The starting design is a helical minibinder of 85 residues, modelled against a bacterial protein of the DUF488 family.

Target sequence: MTIRIKRVYDAPSTADGSRVLVDRLWPRGVSRARADLDEWLKDVAPSPGLRTWWNHDPDRIDEFAVRYRAELDVDPTAAVAVARLRSLVAANARAGTAITLVYGARDPLVNHARILGEYLEATRTAPPAASPPAAGPPAGEHARTSPGSLPAGTPPTP

Starting binder sequence: NEEDLSFSEQFEKLKKEVKSKLKDEKKFEKVMKAIAEQVKEDLKLLESGKLTVEALEGIPANSKINKMAFRVIIAGYKELQAKKQ

The binder lays its second and fourth helices, with nearby loops, along the target stretch from Pro76 to Arg94. Much of the contact is nonpolar packing on the target's Pro76, Val80, Ala83 and Ala90. Binder Asp42 adds a salt bridge to target Arg84, and a binder loop reaches target Thr123 and Arg124.

All structures and outcomes here are computed, and none has been checked by experiment. Every swap is in the binder, and each variant is compared with the baseline, the best design up to that point.

## Variant 1

Lys21 goes to Phe and Ile59 to Val. Lys21, in the first helix, rests on target Pro76, while loop residue Ile59 lies against target Arg86 and Ala90.

The variant scores far below the baseline. Phe21 still meets Pro76, but the shorter Val59 no longer reaches Ala90. That lost packing may matter, though either swap could be responsible.

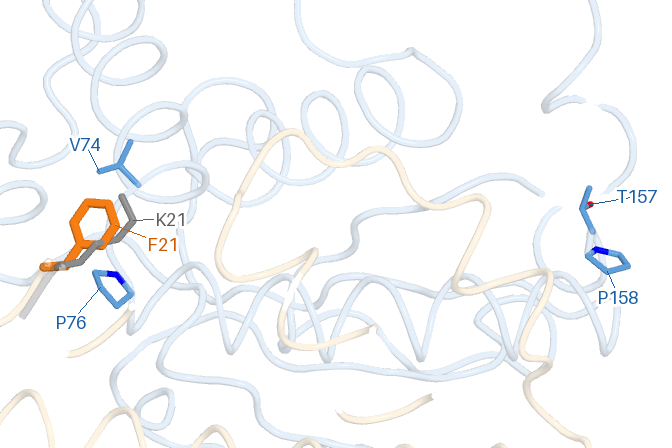
Lys21 to Phe near target Val74 and Pro76, with the old side chain gray, the new one orange and target residues blue. Dashes in these pictures mark polar contacts in a single prediction; the discussion ignores those that don't recur across predictions.

## Variant 2

Val72 to Ala trims a fourth-helix residue that has no steady contact with the target.

Computed binding is essentially unchanged, and the swap is not kept. Ala72 also stays clear of the target. Binder Asn62 loses its hydrogen bond to target Tyr119, suggesting that this bond contributes little.

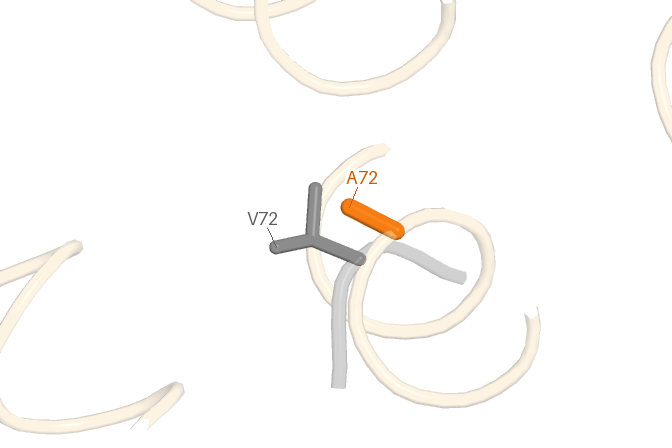
Val72 to Ala, with no target residue near enough to draw.

## Variant 3

The swaps are Lys21 to Asp, Leu22 to Ile, Lys27 to Gln and Ile65 to Trp. Lys21, Leu22 and fourth-helix Ile65 gather around target Pro76, with Ile65 also covering target Ala79. Lys27 has no lasting contact.

The modelled interaction gets weaker. The binder shifts, Asp21 leaves Pro76, and Trp65 keeps Pro76 but loses Ala79. The bulky ring may fit poorly, but its effect cannot be separated from the others.

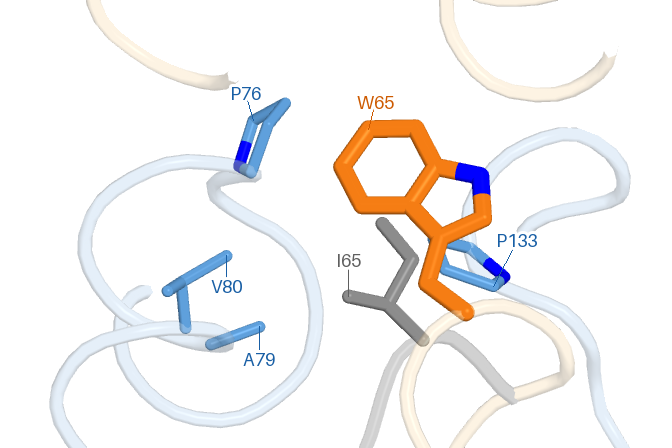
Ile65 to Trp beside target Pro76, Ala79 and Val80.

## Variant 4

In the second helix, Ala34 becomes Glu and Asp42 becomes Pro. Ala34 only grazes target Val80. Asp42 pairs with target Arg84 and hydrogen-bonds to target Ser87.

The pair is predicted to diminish binding sharply, and no reliable pose emerges. Proline cannot replace those polar bonds and tends to break helices, while Glu34 would bring charge toward a nonpolar side chain. Both are plausible causes.

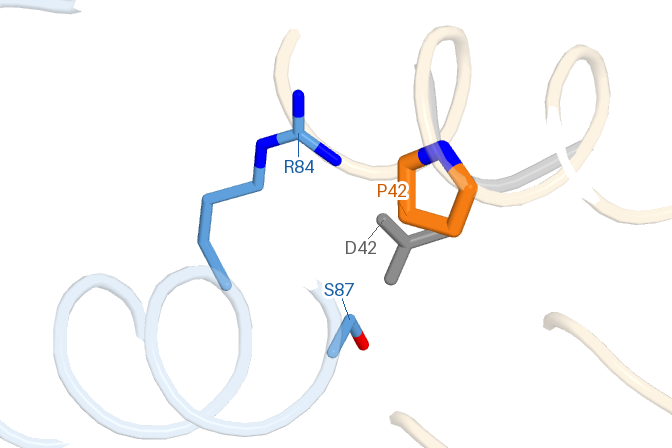
Asp42 to Pro, overlaid on the baseline pose with target Arg84 and Ser87.

## Variant 5

Two loop residues change, Leu22 to Tyr and Ile59 to Leu. The first sits on target Pro76, the second on target Arg86 and Ala90.

Computed binding goes down steeply, and the binder's placement becomes uncertain. Both new side chains can still make nonpolar contacts, so size or shape may be the difficulty.

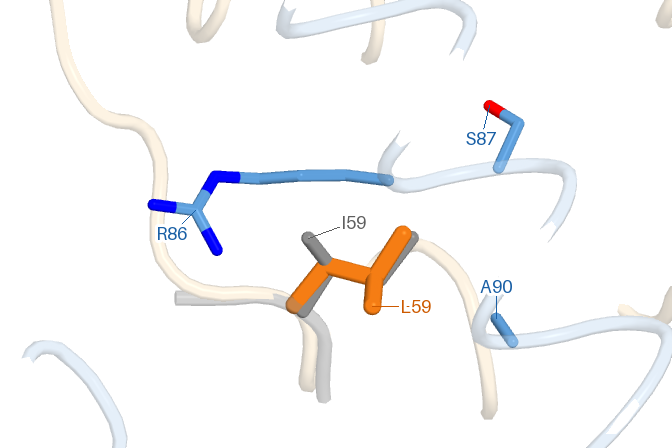
Ile59 to Leu, overlaid on the baseline pose with target Arg86, Ser87 and Ala90.

## Variant 6

This variant combines Leu22 to Asn, Ile35 to Val, Gly49 to Pro and Asn66 to Asp. Leu22 touches target Pro76, and Ile35 target Val80. Gly49's backbone hydrogen-bonds to target Arg94, while Asn66 bonds to the backbone of target Ala79 and lies on target Ala83.

It scores far below the baseline, with no trustworthy pose. Aspartate cannot donate a hydrogen bond as asparagine does, and proline restricts a loop that glycine leaves flexible. No single swap can be blamed.

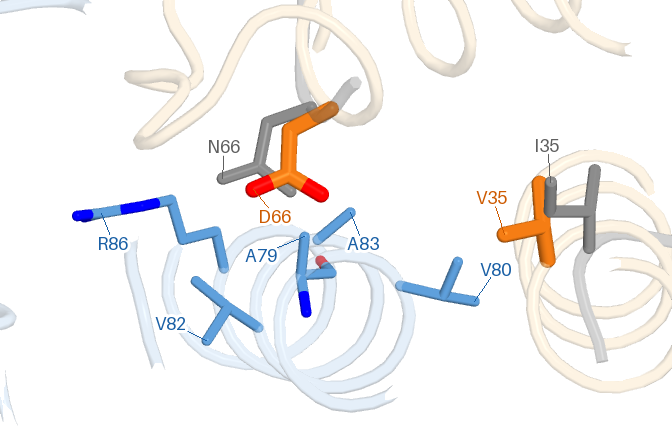
Asn66 to Asp and Ile35 to Val, overlaid on the baseline pose with target Ala79, Val80 and Ala83.

## Variant 7

Ala61 goes to Leu and Asn62 to Tyr, side by side in a loop. Ala61 has no steady partner. Asn62 hydrogen-bonds to target Asp73 and Tyr119 and leans on target Thr123.

The modelled interaction gets much weaker. Both new residues merely brush the target, Asn62's bonds are gone, and binder Gln38 slips off target Ala83. The loop may have trouble accommodating the added bulk.

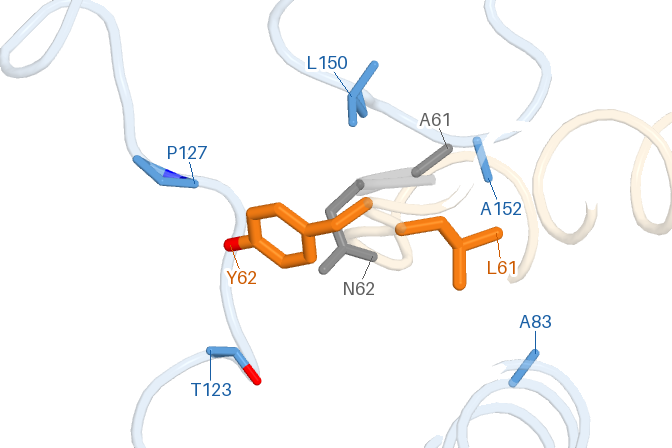
Asn62 to Tyr and Ala61 to Leu in the variant's pose, with target Ala83, Thr123 and Pro127.

## Variant 8

Gln38 becomes Lys and Asp42 becomes Ala. Gln38 lies against target Ala83 and Arg84, one helical turn from Asp42's salt bridge to that arginine.

Computed binding goes down heavily, and the model finds no convincing arrangement. Removing a negative charge and adding a positive one beside Arg84 probably trades attraction for repulsion.

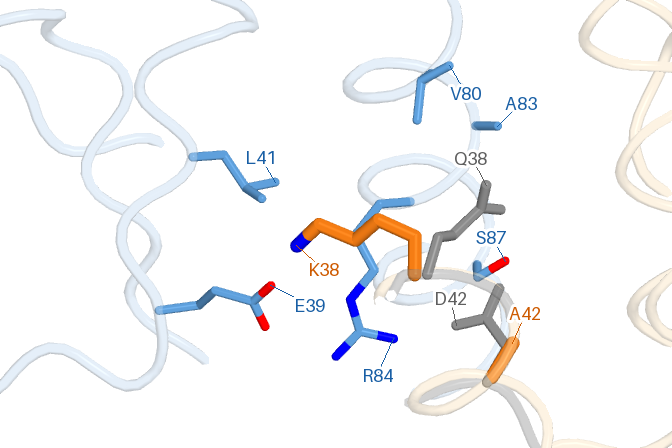
Gln38 to Lys and Asp42 to Ala, overlaid on the baseline pose with target Ala83, Arg84 and Ser87.

## Variant 9

Ile35 to Val is now made alone, removing one carbon from a second-helix residue that rests on target Val80.

The swap is predicted to boost binding, and this variant becomes the baseline. Val35 keeps the same partner, so the contacts do not explain the gain, though a smaller side chain may fit more comfortably. The same swap was in variant 6, showing how a group can hide a useful change.

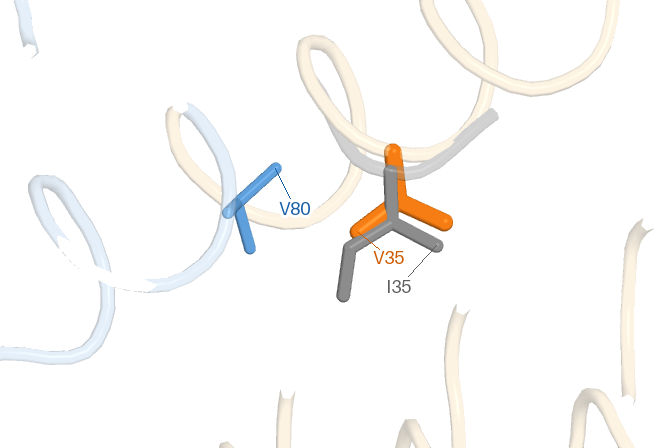
Ile35 to Val next to target Val80.

## Variant 10

Ile65 to Ala shortens the side chain covering target Pro76 and Ala79.

The variant scores far below the baseline. Ala65 makes no steady contact, the binder moves, and its Asn66 loses the hydrogen bond to Ala79's backbone. Ile65 probably both fills this space and positions its neighbour.

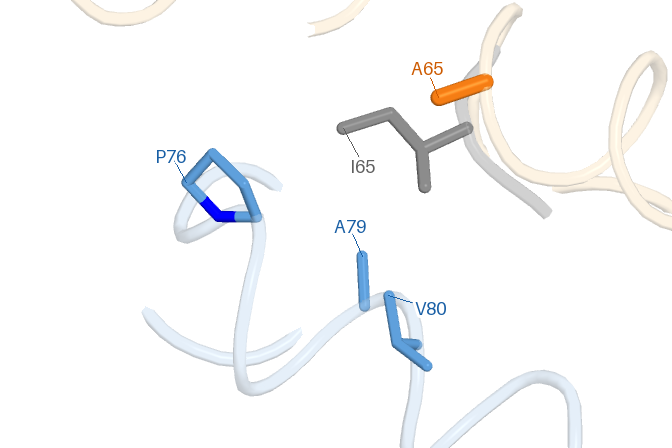
Ile65 to Ala with target Pro76, Ala79 and Val80.

## Variant 11

In the fourth helix, Ile65 goes to Leu and Phe70 to Ser. Ile65 contacts target Pro76 and Ala79, and Phe70 covers target Ala83.

Computed binding goes down. Leu65 keeps both partners, but Ser70 falls out of contact. The pose changes, breaking binder Asp42's salt bridge and the packing of binder Val35 and Leu51. Losing the aromatic ring is the likelier cause, although leucine's shape may contribute.

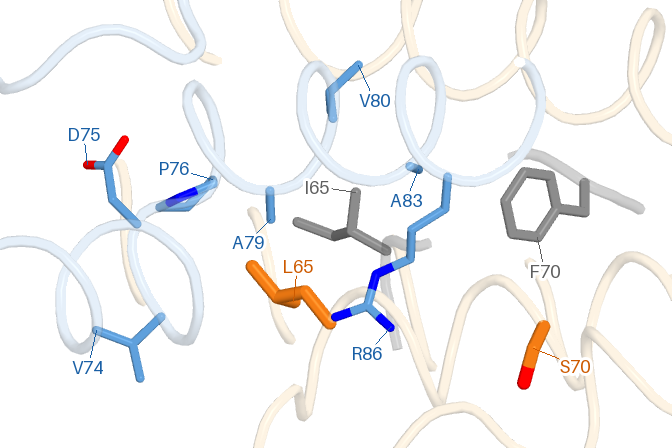
Ile65 to Leu and Phe70 to Ser with target Pro76, Ala79 and Ala83.

## Variant 12

The swaps are Asp42 to Leu, Lys50 to Trp, Thr52 to Asp and Ile59 to Met. Asp42 binds target Arg84 and Ser87, and Ile59 meets target Arg86 and Ala90. Thr52 rests on target Arg94, while Lys50 skims that residue and target Ala91.

The modelled interaction gets far weaker, leaving no dependable pose. Every replacement of Asp42 or Ile59 has accompanied a large drop, though always alongside other swaps.

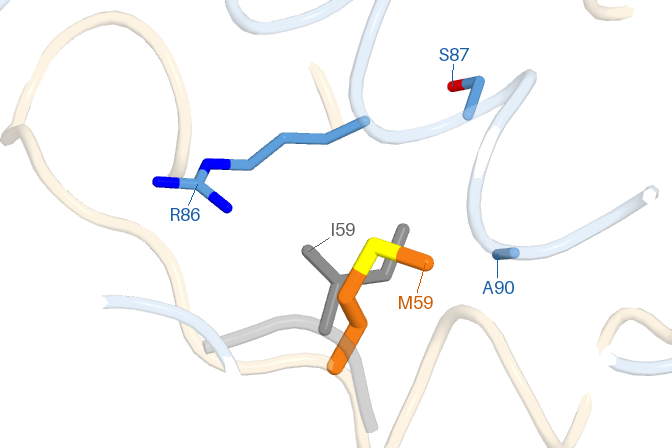
Ile59 to Met, overlaid on the baseline pose with target Arg86, Ser87 and Ala90.

## Variant 13

Leu22 to Tyr, on its own, places a larger aromatic side chain where leucine touches target Pro76.

It is predicted to diminish binding greatly. Tyr22 still reaches Pro76, but the binder shifts, its Lys21 loses Pro76, and its Ile65 loses both Pro76 and target Ala79. New contacts along the second helix do not compensate. The ring probably crowds its neighbours, which could also account for variant 5.

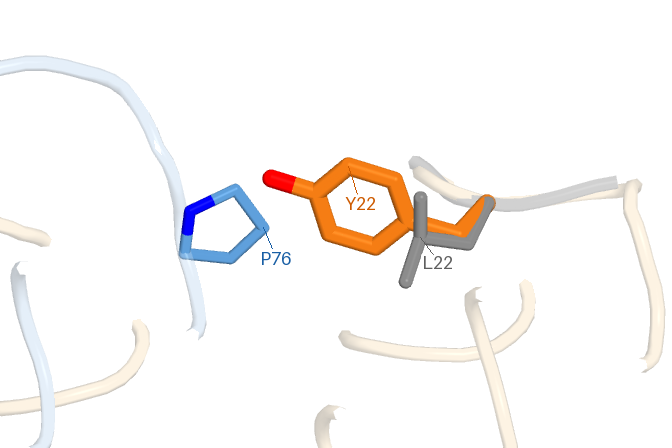
Leu22 to Tyr in the variant's pose, with target Pro76.

## Variant 14

Gln38 becomes Glu and Gly49 becomes Asn. Gln38 lies along target Arg84, and Gly49's backbone bonds to target Arg94.

The variant scores far below the baseline and cannot be placed with confidence. Glutamate might seem a natural partner for arginine, but either charge at position 38 has now accompanied a drop. Alternatively, the loop may need glycine's flexibility.

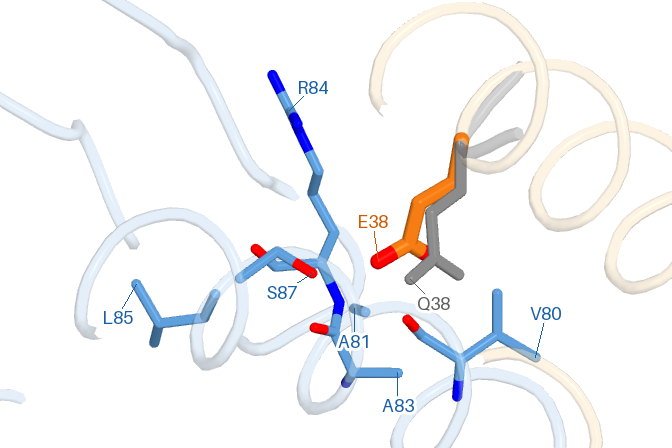
Gln38 to Glu, overlaid on the baseline pose with target Val80, Ala83 and Arg84.

## Variant 15

Val31 goes to Thr and Pro60 to Glu. Val31, in the second helix, touches target Pro76 and Thr77. Loop residue Pro60 sits on target Thr123 and Arg124.

Computed binding goes up, and both swaps enter the baseline. Thr31 hydrogen-bonds to Thr77 and packs against target Val80, while binder Lys27 gains a salt bridge to target Asp75. Glu60 only grazes proline's former partners. Threonine adds a hydroxyl while keeping valine's shape, a plausible source of the gain, though neither swap is tested alone.

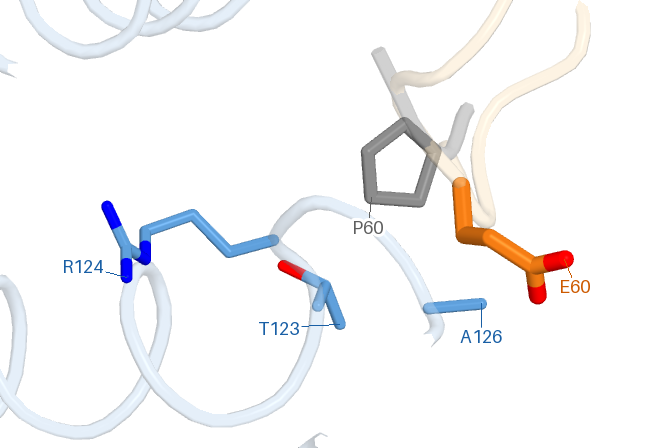
Pro60 to Glu near target Thr123 and Arg124.

## Variant 16

The swaps are Ala34 to Leu, Gln38 to Val, Glu41 to Gln and Ala61 to Thr. Ala34 just brushes target Val80, and Ala61 target Arg86. Gln38 and Glu41 lie against target Arg84, with Gln38 also touching target Ala83 and bonding to its backbone.

The modelled interaction gets stronger, and all four are kept. Leu34 spreads over target Asp43, Val80 and Ala81, Thr61 settles on Arg86, and Val38 and Gln41 stay on Arg84. Fuller packing may outweigh the loss of Gln38's hydrogen bond and of a salt bridge from binder Lys30 to Asp43. The credit belongs to the group.

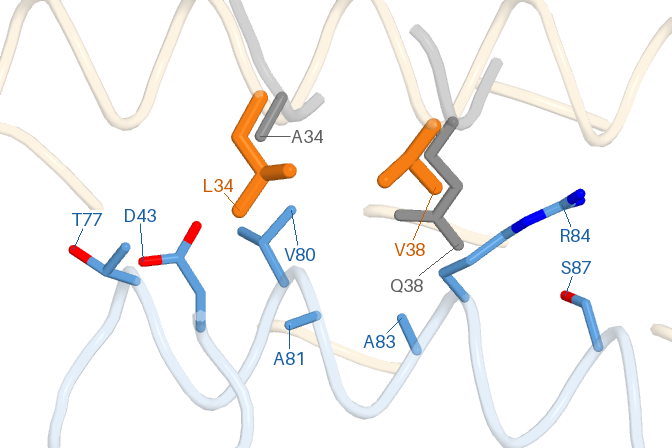
Gln38 to Val and Ala34 to Leu with target Asp43, Val80, Ala81 and Arg84.

## What the target wants

Variant 16 is the best design overall, scoring far above the start with a confidently predicted interface. It carries Thr31, Leu34, Val35, Val38, Gln41, Glu60 and Thr61.

Final binder sequence: NEEDLSFSEQFEKLKKEVKSKLKDEKKFEKTMKLVAEVVKQDLKLLESGKLTVEALEGIETNSKINKMAFRVIIAGYKELQAKKQ

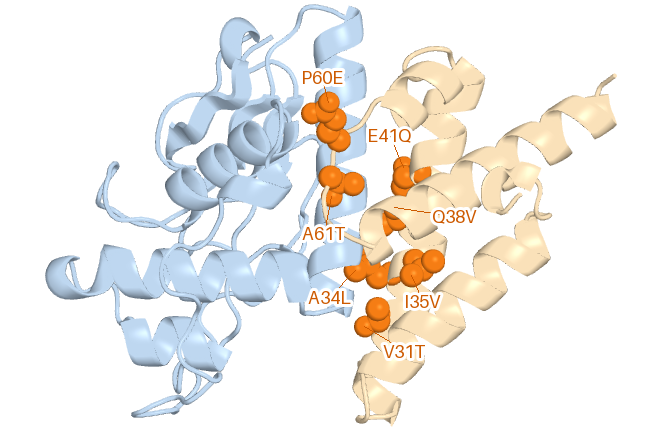
The final complex, with the target pale blue, the binder pale orange and side chains that differ from the start as orange spheres.

The predictions favor closely fitted nonpolar side chains along the target's helical face. These are binder Leu22 and Ile65 at target Pro76, binder Leu34 and Val35 at target Val80, binder Phe70 at target Ala83, and binder Leu51 and Ile59 at target Ala90. Single swaps support positions 22, 35 and 65 most directly, while the others rest on grouped swaps or contacts alone.

Around this packing, the predictions favor specific polar partners: binder Lys27 for target Asp75, binder Thr31 for target Thr77, binder Asn66 for the backbone of target Ala79, and binder Asp42 for target Arg84 and Ser87. The backbone of the binder's Gly49 loop holds target Arg94.

They argue against tyrosine at binder position 22 and alanine at 65. More tentatively, they discourage charge at 34 or 38, bulky residues at 61 and 62 together, and replacing Asp42, Gly49, Ile59 or Phe70.